Engineer: This site on RaiA, a ribosome-associated translation inhibitor from a candidate division TA06 bacterium, poses a mixed chemical problem: acids, lysines and greasy side chains share one largely helical face. The binder is an antibody Fv, numbered sequentially along each chain.

Target: MKNKLELTARHFDLTDNIRDFVEKKLTKFDKHNKYIINMRMVLEQENNRNHVELTIKTRDTIFSSKDEGYDLYISIDNVVDKMHSQLFKHRELFETRRKSS

Starting design: VH: EVQLQESGPSLVKPSQTLSLTCSVTGDSITLDIWSWIRKFPGNKLEYMGYIPPGGNPLYHPSLKSRISITRDTSKNQYYLQLNSVTTEDTATYYCARYNTDYWGQGTSVTVSS VL: DIVLTQSPATLSVTPGDSVSLSCRASQSISNRLHWYQQKSHESPRLLIKYADTRLSGIPSRFSGSGSGTDFTLSINSVETEDFGMYFCQQSKQDHPTFGGGTKLEIK

In silico complex, binder last:
């Protein structure tokens, strides 16, 4: 997954801790590697607020998840978790249609 | 497999400090967000706070003056300290990984003279 | 603070009944609402994330709906293992909060 990730920080410098945390959280998408084309995460700090956006381009659609808050790691975790739930729900609906035939 | 286990005293006297340990196996405490939650008699839950990878804990506003969450990365443990306890702090205390289904079994703490 | 109000406080039902549990937020939390089950002497168990997304391994008789301020957990055909406490939790703010809970008990 990390080879498909573009990680961008605006208004602050990426640390190894931030990069390691993001990469760990995105490992939950490793089982979808052939389905996922690329991932883009944008981190932004402004006025003691953190904004995080994750975009995952797949073979059939583009998923987007956003979060903001006072702690960057919490916002990253929330964005990744929400994205994982979106992807899981989408794949479950696909599986259901296939079985009904 | 991630596992969490709370440990510490089951009885604490009023005005003392409650100190609890969460031992984590199957995951690194430096690469996730770790929480303390408590359940009061009467089945009310309170999210006490958490410690993210950056090491800067965030606390429930009502506890901010007397709570401390810390960690020891060499032992893969994180800790709760709650100062100046009263009988109202009697609860079951849980450690948990933030935003997941990984919880400890809980440890019952009674504050009584 | 975001206050979550759960109703009813207690539901008494017979196995096989279908029920709905309500959680109302004091302000909009979008879909940032999660449902937990807790049985006696057990840790909370996460059932549903983001209002409507069941976790893997959660029976299909559990479903969630809602957005904004009004949320519902539905249990279709209650089974004996379903009795216990149900809590909603919001993750819109940096410090999560729980609802007061609904006790599901046998009639």
């Amino acid at each position: 997954m990390k080879n498909k990730l573009e990680l961008t920080a605006r208004h602050f410098d990426l640390t190894d801790n931030i990069r390691d945390f993001v990469e760990k959280k995105l490992t939950k998408f490793d089982k979808h590697n052939k389905y996922i084309i690329n991932m883009r995460m944008v981190l932004e700090q402004e006025n003691n607020r953190n904004h995080v956006e994750l975009t995952i381009k797949t073979r059939d659609t583009i998923f987007s998840s956003k979060d903001e808050g006072y702690d960057l790691y919490i916002s990253i975790d929330n964005v990744v978790d929400k994205m994982h739930s979106q992807l899981f729900k989408h794949r479950e609906l696909f599986e259901t249609r296939r079985k009904s035939s | 497999e991630v596992q969490l286990q709370e440990s510490g005293p089951s009885l604490v006297k009023p005005s003392q400090t409650l100190s609890l340990t969460c031992s984590v196996t199957g995951d690194s405490i430096t690469l996730d967000i770790w929480s303390w939650i408590r359940k009061f008699p009467g089945n009310k839950l309170e999210y006490m706070g958490y410690i993210p990878p950056g090491g800067n804990p965030l606390y429930h506003p009502s506890l901010k003056s007397r709570i401390s969450i810390t960690r020891d990365t060499s032992k893969n443990q994180y800790y709760l300290q709650l100062n100046s306890v009263t009988t109202e702090d009697t609860a079951t205390y849980y450690c948990a990984r933030y935003n997941t289904d990984y919880w400890g079994q809980g440890t019952s703490v009674t504050v009584s003279s | 603070d975001i206050v979550l109000t759960q109703s009813p406080a207690t539901l008494s039902v017979t196995p096989g009944d279908s029920v709905s549990l309500s959680c109302r937020a004091s302000q909009s939390i979008s879909n940032r609402l999660h449902w937990y089950q807790q049985k006696s002497h057990e840790s909370p168990r996460l059932l549903i994330k983001y209002a409507d997304t069941r976790l893997s391994g959660i029976p299909s008789r559990f479903s969630g709906s809602g957005s904004g301020t009004d949320f519902t957990l539905s249990i279709n055909s209650v089974e004996t293992e379903d009795f216990g406490m149900y809590f909603c939790q919001q993750s819109k703010q940096d410090h999560p909060t729980f609802g007061g809970g609904t006790k599901l008990e046998i009639k």

Analyst: All the structures and binding effects here are computed predictions, not bench measurements.

Engineer: Consider heavy G54D, where the glycine grazes target Y73. Does it raise, lower or preserve predicted binding?

Analyst: It preserves it. The aspartate packs against Y73, but heavy Y98 and N99 lose their hydrogen bonds to target N78, perhaps offsetting that. The starting design remains the current lead.

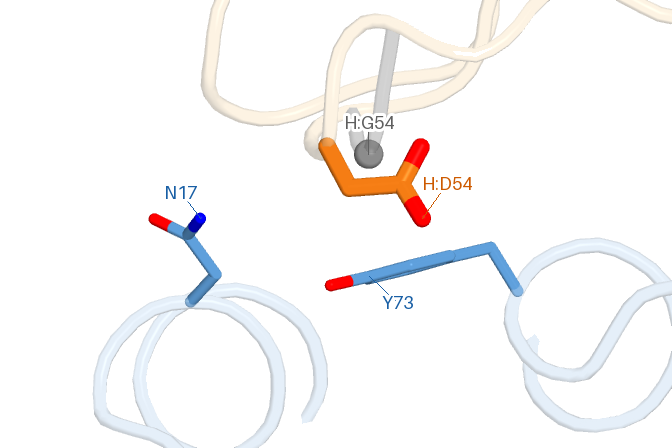
Heavy G54D near target N17 and Y73, with the old side chain gray, the new one orange and target residues blue. Dashes in these pictures mark polar contacts in a single prediction; the text goes by what most predictions agree on, which may be fewer bonds.

Engineer: I only have budget for mutants that improve binding. Light D94 rests on target Y70 and hydrogen-bonds to its backbone. Does light D94E qualify?

Analyst: It doesn't; predicted binding is flat. Glutamate keeps those contacts and reaches target G69, while light R54 loses its salt bridge to target E92. Either acid seems to serve, so D94 stays.

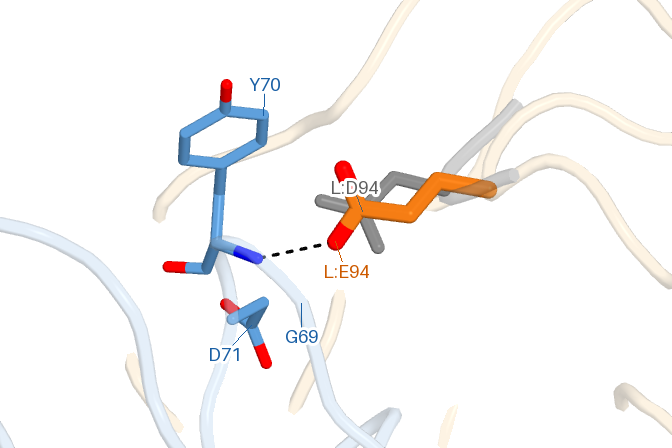
Light D94E with target G69, Y70 and D71.

Engineer: Heavy D32 forms salt bridges with target K24 and K25 but sits near the like-charged target D77. Could heavy D32V give a tighter hold?

Analyst: No, the modelled hold is looser. Valine only brushes K24, and heavy L31 loses its backbone hydrogen bond to that lysine. The salt bridges probably outweigh any repulsion from D77.

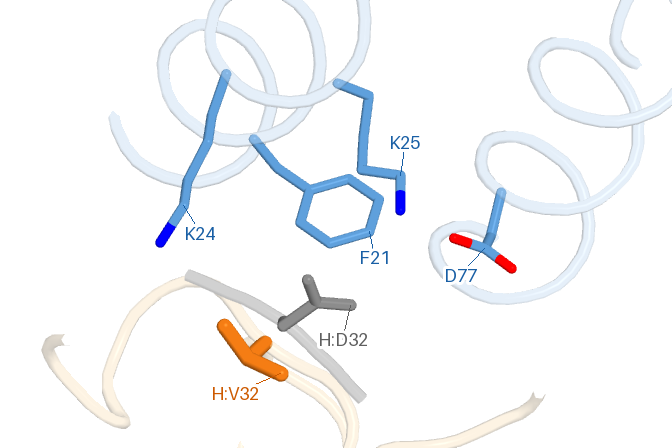
Heavy D32V with target F21, K24, K25 and D77.

Engineer: Heavy D27 also pairs with target K24. What happens to binding in the heavy D27W mutant?

Analyst: It is predicted to go down. Tryptophan lies against K24, but the salt bridge disappears, as does the one from heavy D32 to that lysine. Packing appears a poor substitute for charge here.

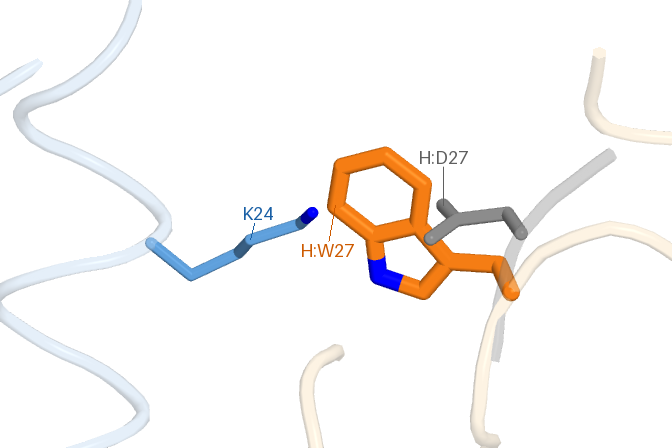
Heavy D27W beside target K24.

Engineer: Heavy P52, in CDR-H2, rests against target D71. Does heavy P52F improve binding?

Analyst: Yes, in the predictions. Phenylalanine keeps D71 and extends to target Y73 and I74. Covering that hydrophobic patch plausibly outweighs a few contacts lost elsewhere, including the hydrogen bond from heavy Y98 to target N78. This mutant becomes the current lead.

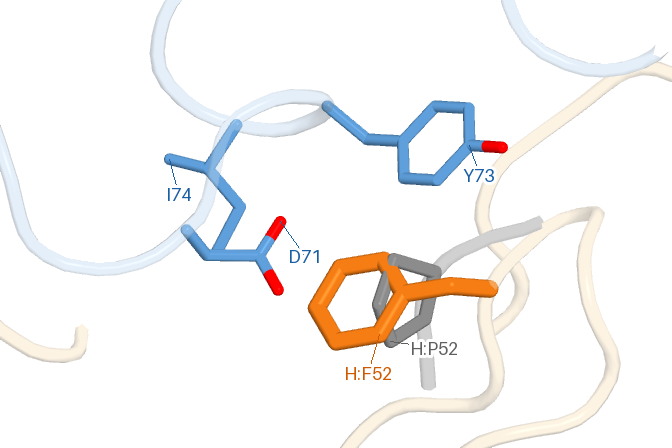
Heavy P52F with target D71, Y73 and I74.

Engineer: In the current lead, light T53 just skims target S85 and F88. Should light T53S be considered a gain-of-binding mutant?

Analyst: No, computed binding is neutral. Serine makes only glancing contact with target S85 and K89, so threonine's methyl group probably contributes little. The edit is not kept.

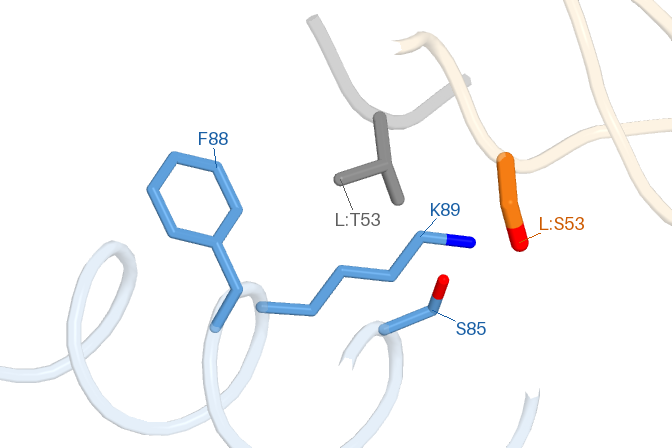
Light T53S with target S85, F88 and K89.

Engineer: Consider heavy D32S, which swaps the acid pairing with target K24 and K25 for a small polar residue. Does predicted binding rise, fall or hold?

Analyst: It falls sharply. Serine hydrogen-bonds to K24, but the salt bridges are gone, along with the backbone bond from heavy L31. Taken with valine, this suggests the position needs negative charge, and polarity alone is not enough.

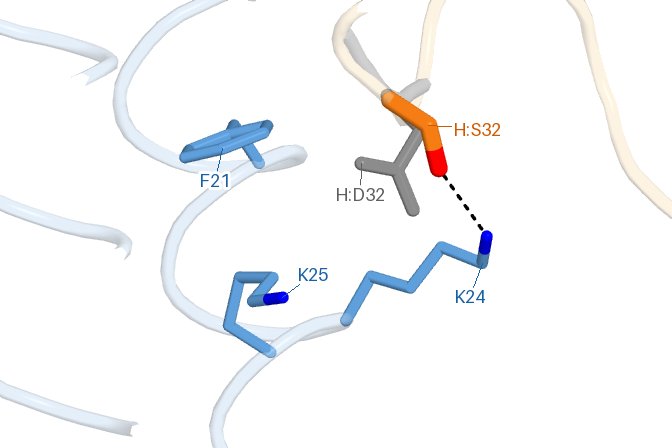
Heavy D32S with target F21, K24 and K25.

Engineer: With heavy F52 in place, heavy G54 lightly touches target N17 and Y73. Does heavy G54D qualify for my budget on this background?

Analyst: It qualifies; predicted binding goes up. Aspartate packs on Y73 as it did before, while heavy L31 regains contact with target D20 and loses its backbone bond to target K24. Neighbouring F52 may help seat the loop, though the contacts don't clearly explain the different outcome. The current lead now carries heavy P52F+G54D.

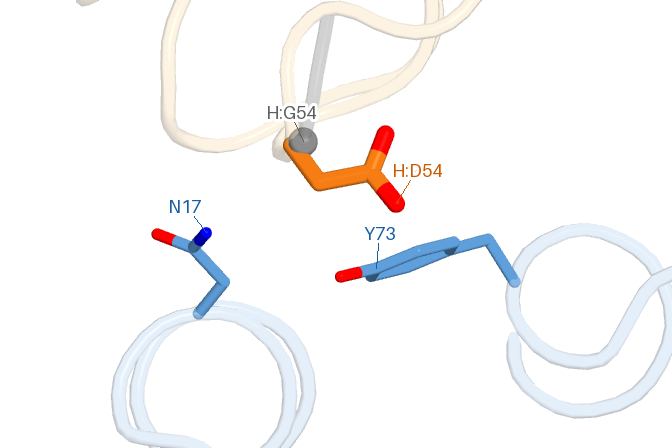
Heavy G54D with target N17 and Y73.

Engineer: Could heavy D27S, replacing the other acid paired with target K24, tighten the hold?

Analyst: No, a looser hold is expected. Serine scarcely reaches K24, and heavy D32 again loses its bridge to it. Large and small replacements both fare worse, which points to the missing charge.

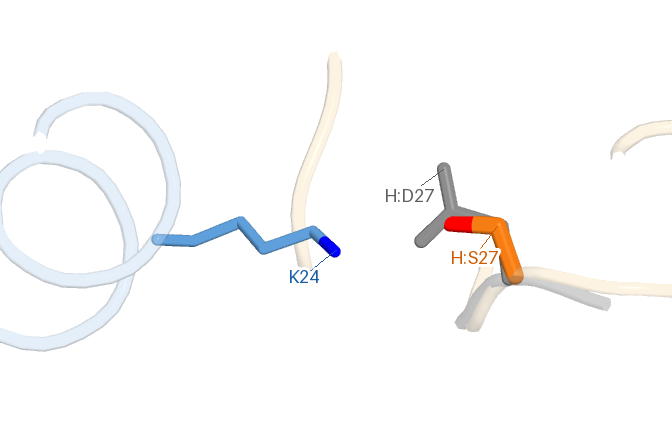
Heavy D27S beside target K24.

Engineer: Heavy L31 lies against target D20 and K24. What happens to binding with heavy L31R?

Analyst: It likely goes down, by the predictions. Arginine forms a salt bridge with D20, still packs on K24 and restores the backbone hydrogen bond, so the contacts don't account for the drop. Positive charge so near the target's lysines may be costly.

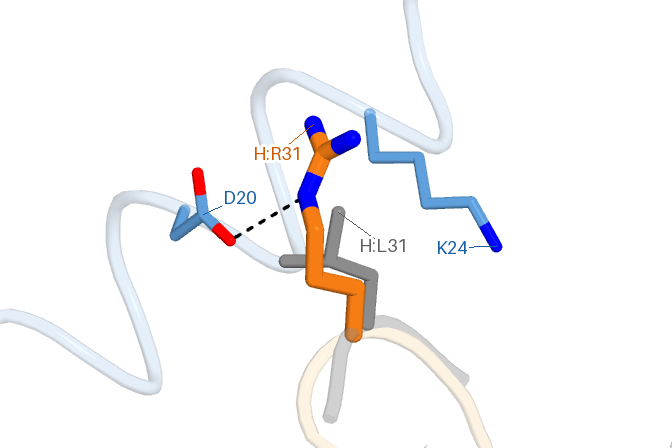
Heavy L31R with target D20 and K24.

Engineer: Heavy F52 covers target D71, Y73 and I74. Does heavy F52W improve binding?

Analyst: No, it makes predicted binding far worse. Tryptophan touches the same residues, and changes elsewhere are mixed, leaving no obvious cause. Perhaps phenylalanine fills a space that proline underfills and the larger ring crowds.

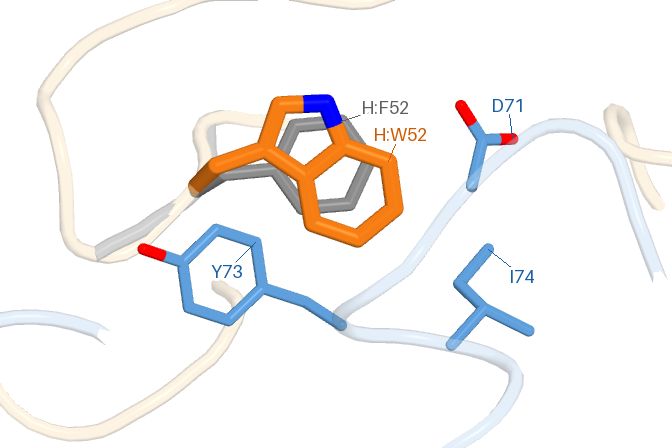
Heavy F52W with target D71, Y73 and I74.

Engineer: Light K49, a framework residue, makes a salt bridge with target D81. Should light K49N count as a gain of binding?

Analyst: No, it is predicted to lose binding. Asparagine, shorter and uncharged, finds no lasting contact with the target. The lost bridge is the likely cause, so even the framework seems to contribute.

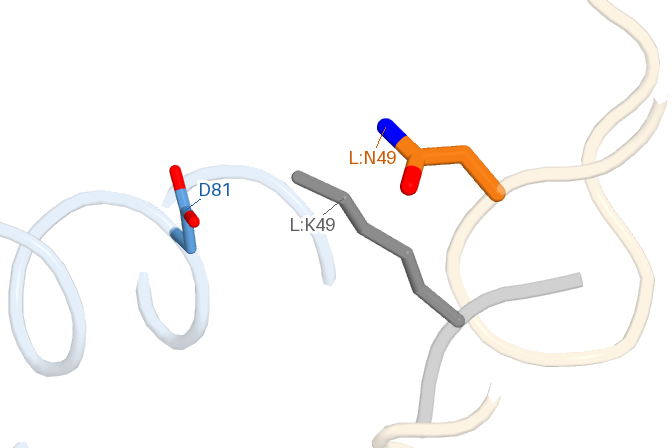
Light K49N beside target D81.

Engineer: Consider light P96L, at a CDR-L3 position with no persistent target contact. Does it raise, lower or preserve predicted binding?

Analyst: It preserves it. Leucine doesn't engage the target either. Other contacts shuffle, with light D94 moving from target Y70 to I74, apparently to no net effect. The proline stays.

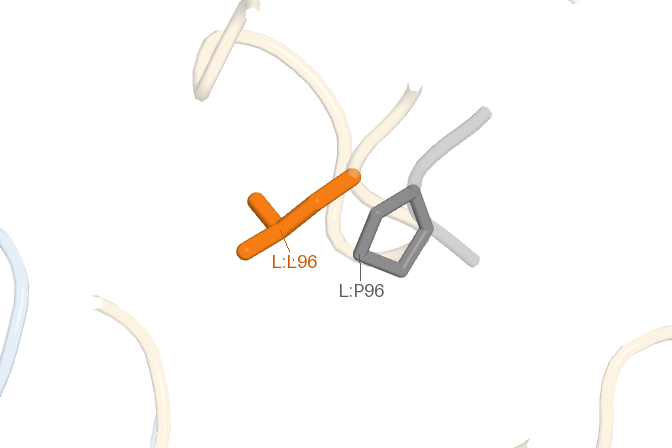
Light P96L, with no target residue close enough to be drawn.

Engineer: Heavy I33 nestles against target F21, Y73 and I74. Does heavy I33D earn a place in my budget?

Analyst: It doesn't; computed binding drops steeply. The antibody adopts a different pose, with the aspartate hydrogen-bonded to target Q86. Burying a charge in that hydrophobic patch is probably too costly for the original arrangement to survive.

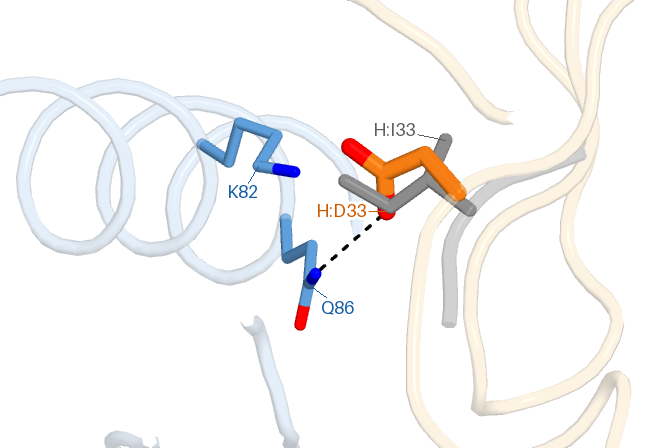
Heavy I33D with target K82 and Q86, the old binder laid onto the new pose.

Engineer: Heavy Y98, in CDR-H3, leans on target I74 and D77. Could heavy Y98R give a tighter hold?

Analyst: Yes, a tighter hold is predicted. Arginine still packs on I74, and adds a salt bridge with D77 and a hydrogen bond to target N78, though heavy N99 loses its bond to target D81. The long chain seems to suit the greasy neighbour while the charged tip satisfies the acid. The edit joins the current lead.

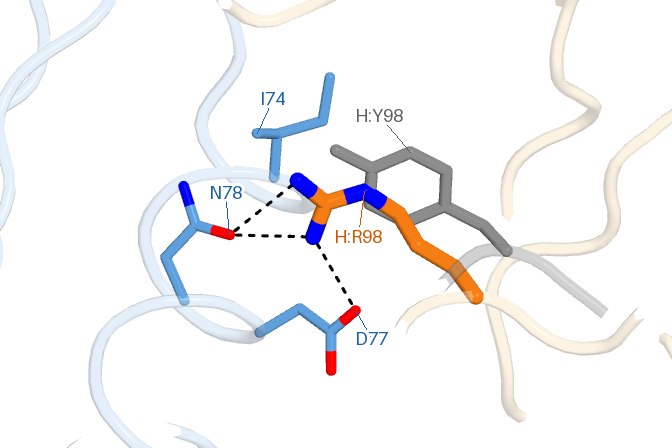
Heavy Y98R with target I74, D77 and N78.

Engineer: Next door, heavy N99 hydrogen-bonds to target D77 and packs against it and D81. What happens with heavy N99S?

Analyst: Predicted binding stays about where it was. Serine keeps the hydrogen bond and gives up the packing, which suggests that packing adds little. The current lead is unchanged.

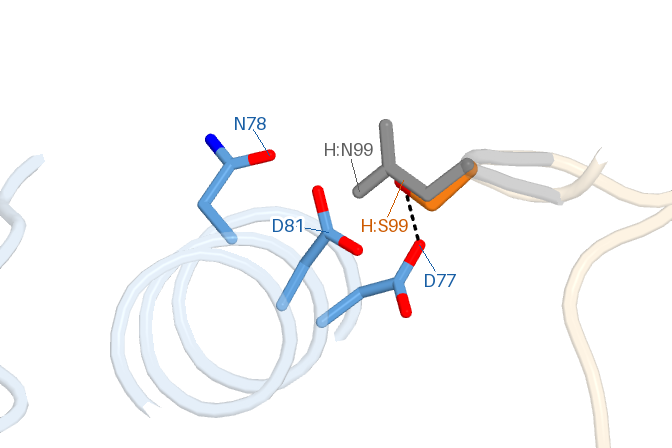
Heavy N99S with target D77, N78 and D81.

Engineer: Which design comes out best overall?

Analyst: The one carrying heavy P52F+G54D+Y98R. Its predicted binding is far better than the starting design's, and its interface is modelled with confidence.

Final design: VH: EVQLQESGPSLVKPSQTLSLTCSVTGDSITLDIWSWIRKFPGNKLEYMGYIFPDGNPLYHPSLKSRISITRDTSKNQYYLQLNSVTTEDTATYYCARRNTDYWGQGTSVTVSS VL: DIVLTQSPATLSVTPGDSVSLSCRASQSISNRLHWYQQKSHESPRLLIKYADTRLSGIPSRFSGSGSGTDFTLSINSVETEDFGMYFCQQSKQDHPTFGGGTKLEIK

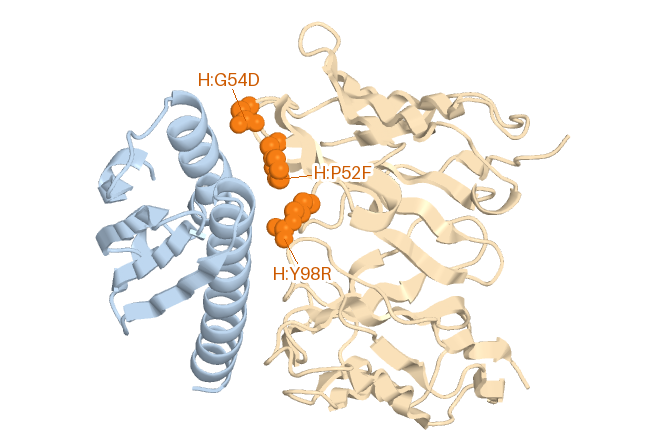
The whole final complex, with the target pale blue, the binder pale orange and side chains that differ from the start as orange spheres.

Engineer: So what does this target want from a binder?

Analyst: The predictions favor a hydrophobic core with matched charges around it. Isoleucine at heavy 33 and phenylalanine at heavy 52 together cover target F21, Y73 and I74. Aspartate at heavy 54 adds packing on Y73, though it helps only once F52 is present. Acids at heavy 27 and 32 meet target K24 and K25, while arginine at heavy 98 and lysine at light 49 answer target D77 and D81. Light 53, 94 and 96 and heavy 99 tolerate the edits tried, without gain.

The predictions argue against removing those paired charges, putting an acid at heavy 33, enlarging heavy 52 to tryptophan, or trading the leucine at heavy 31 for arginine, even though that adds a salt bridge.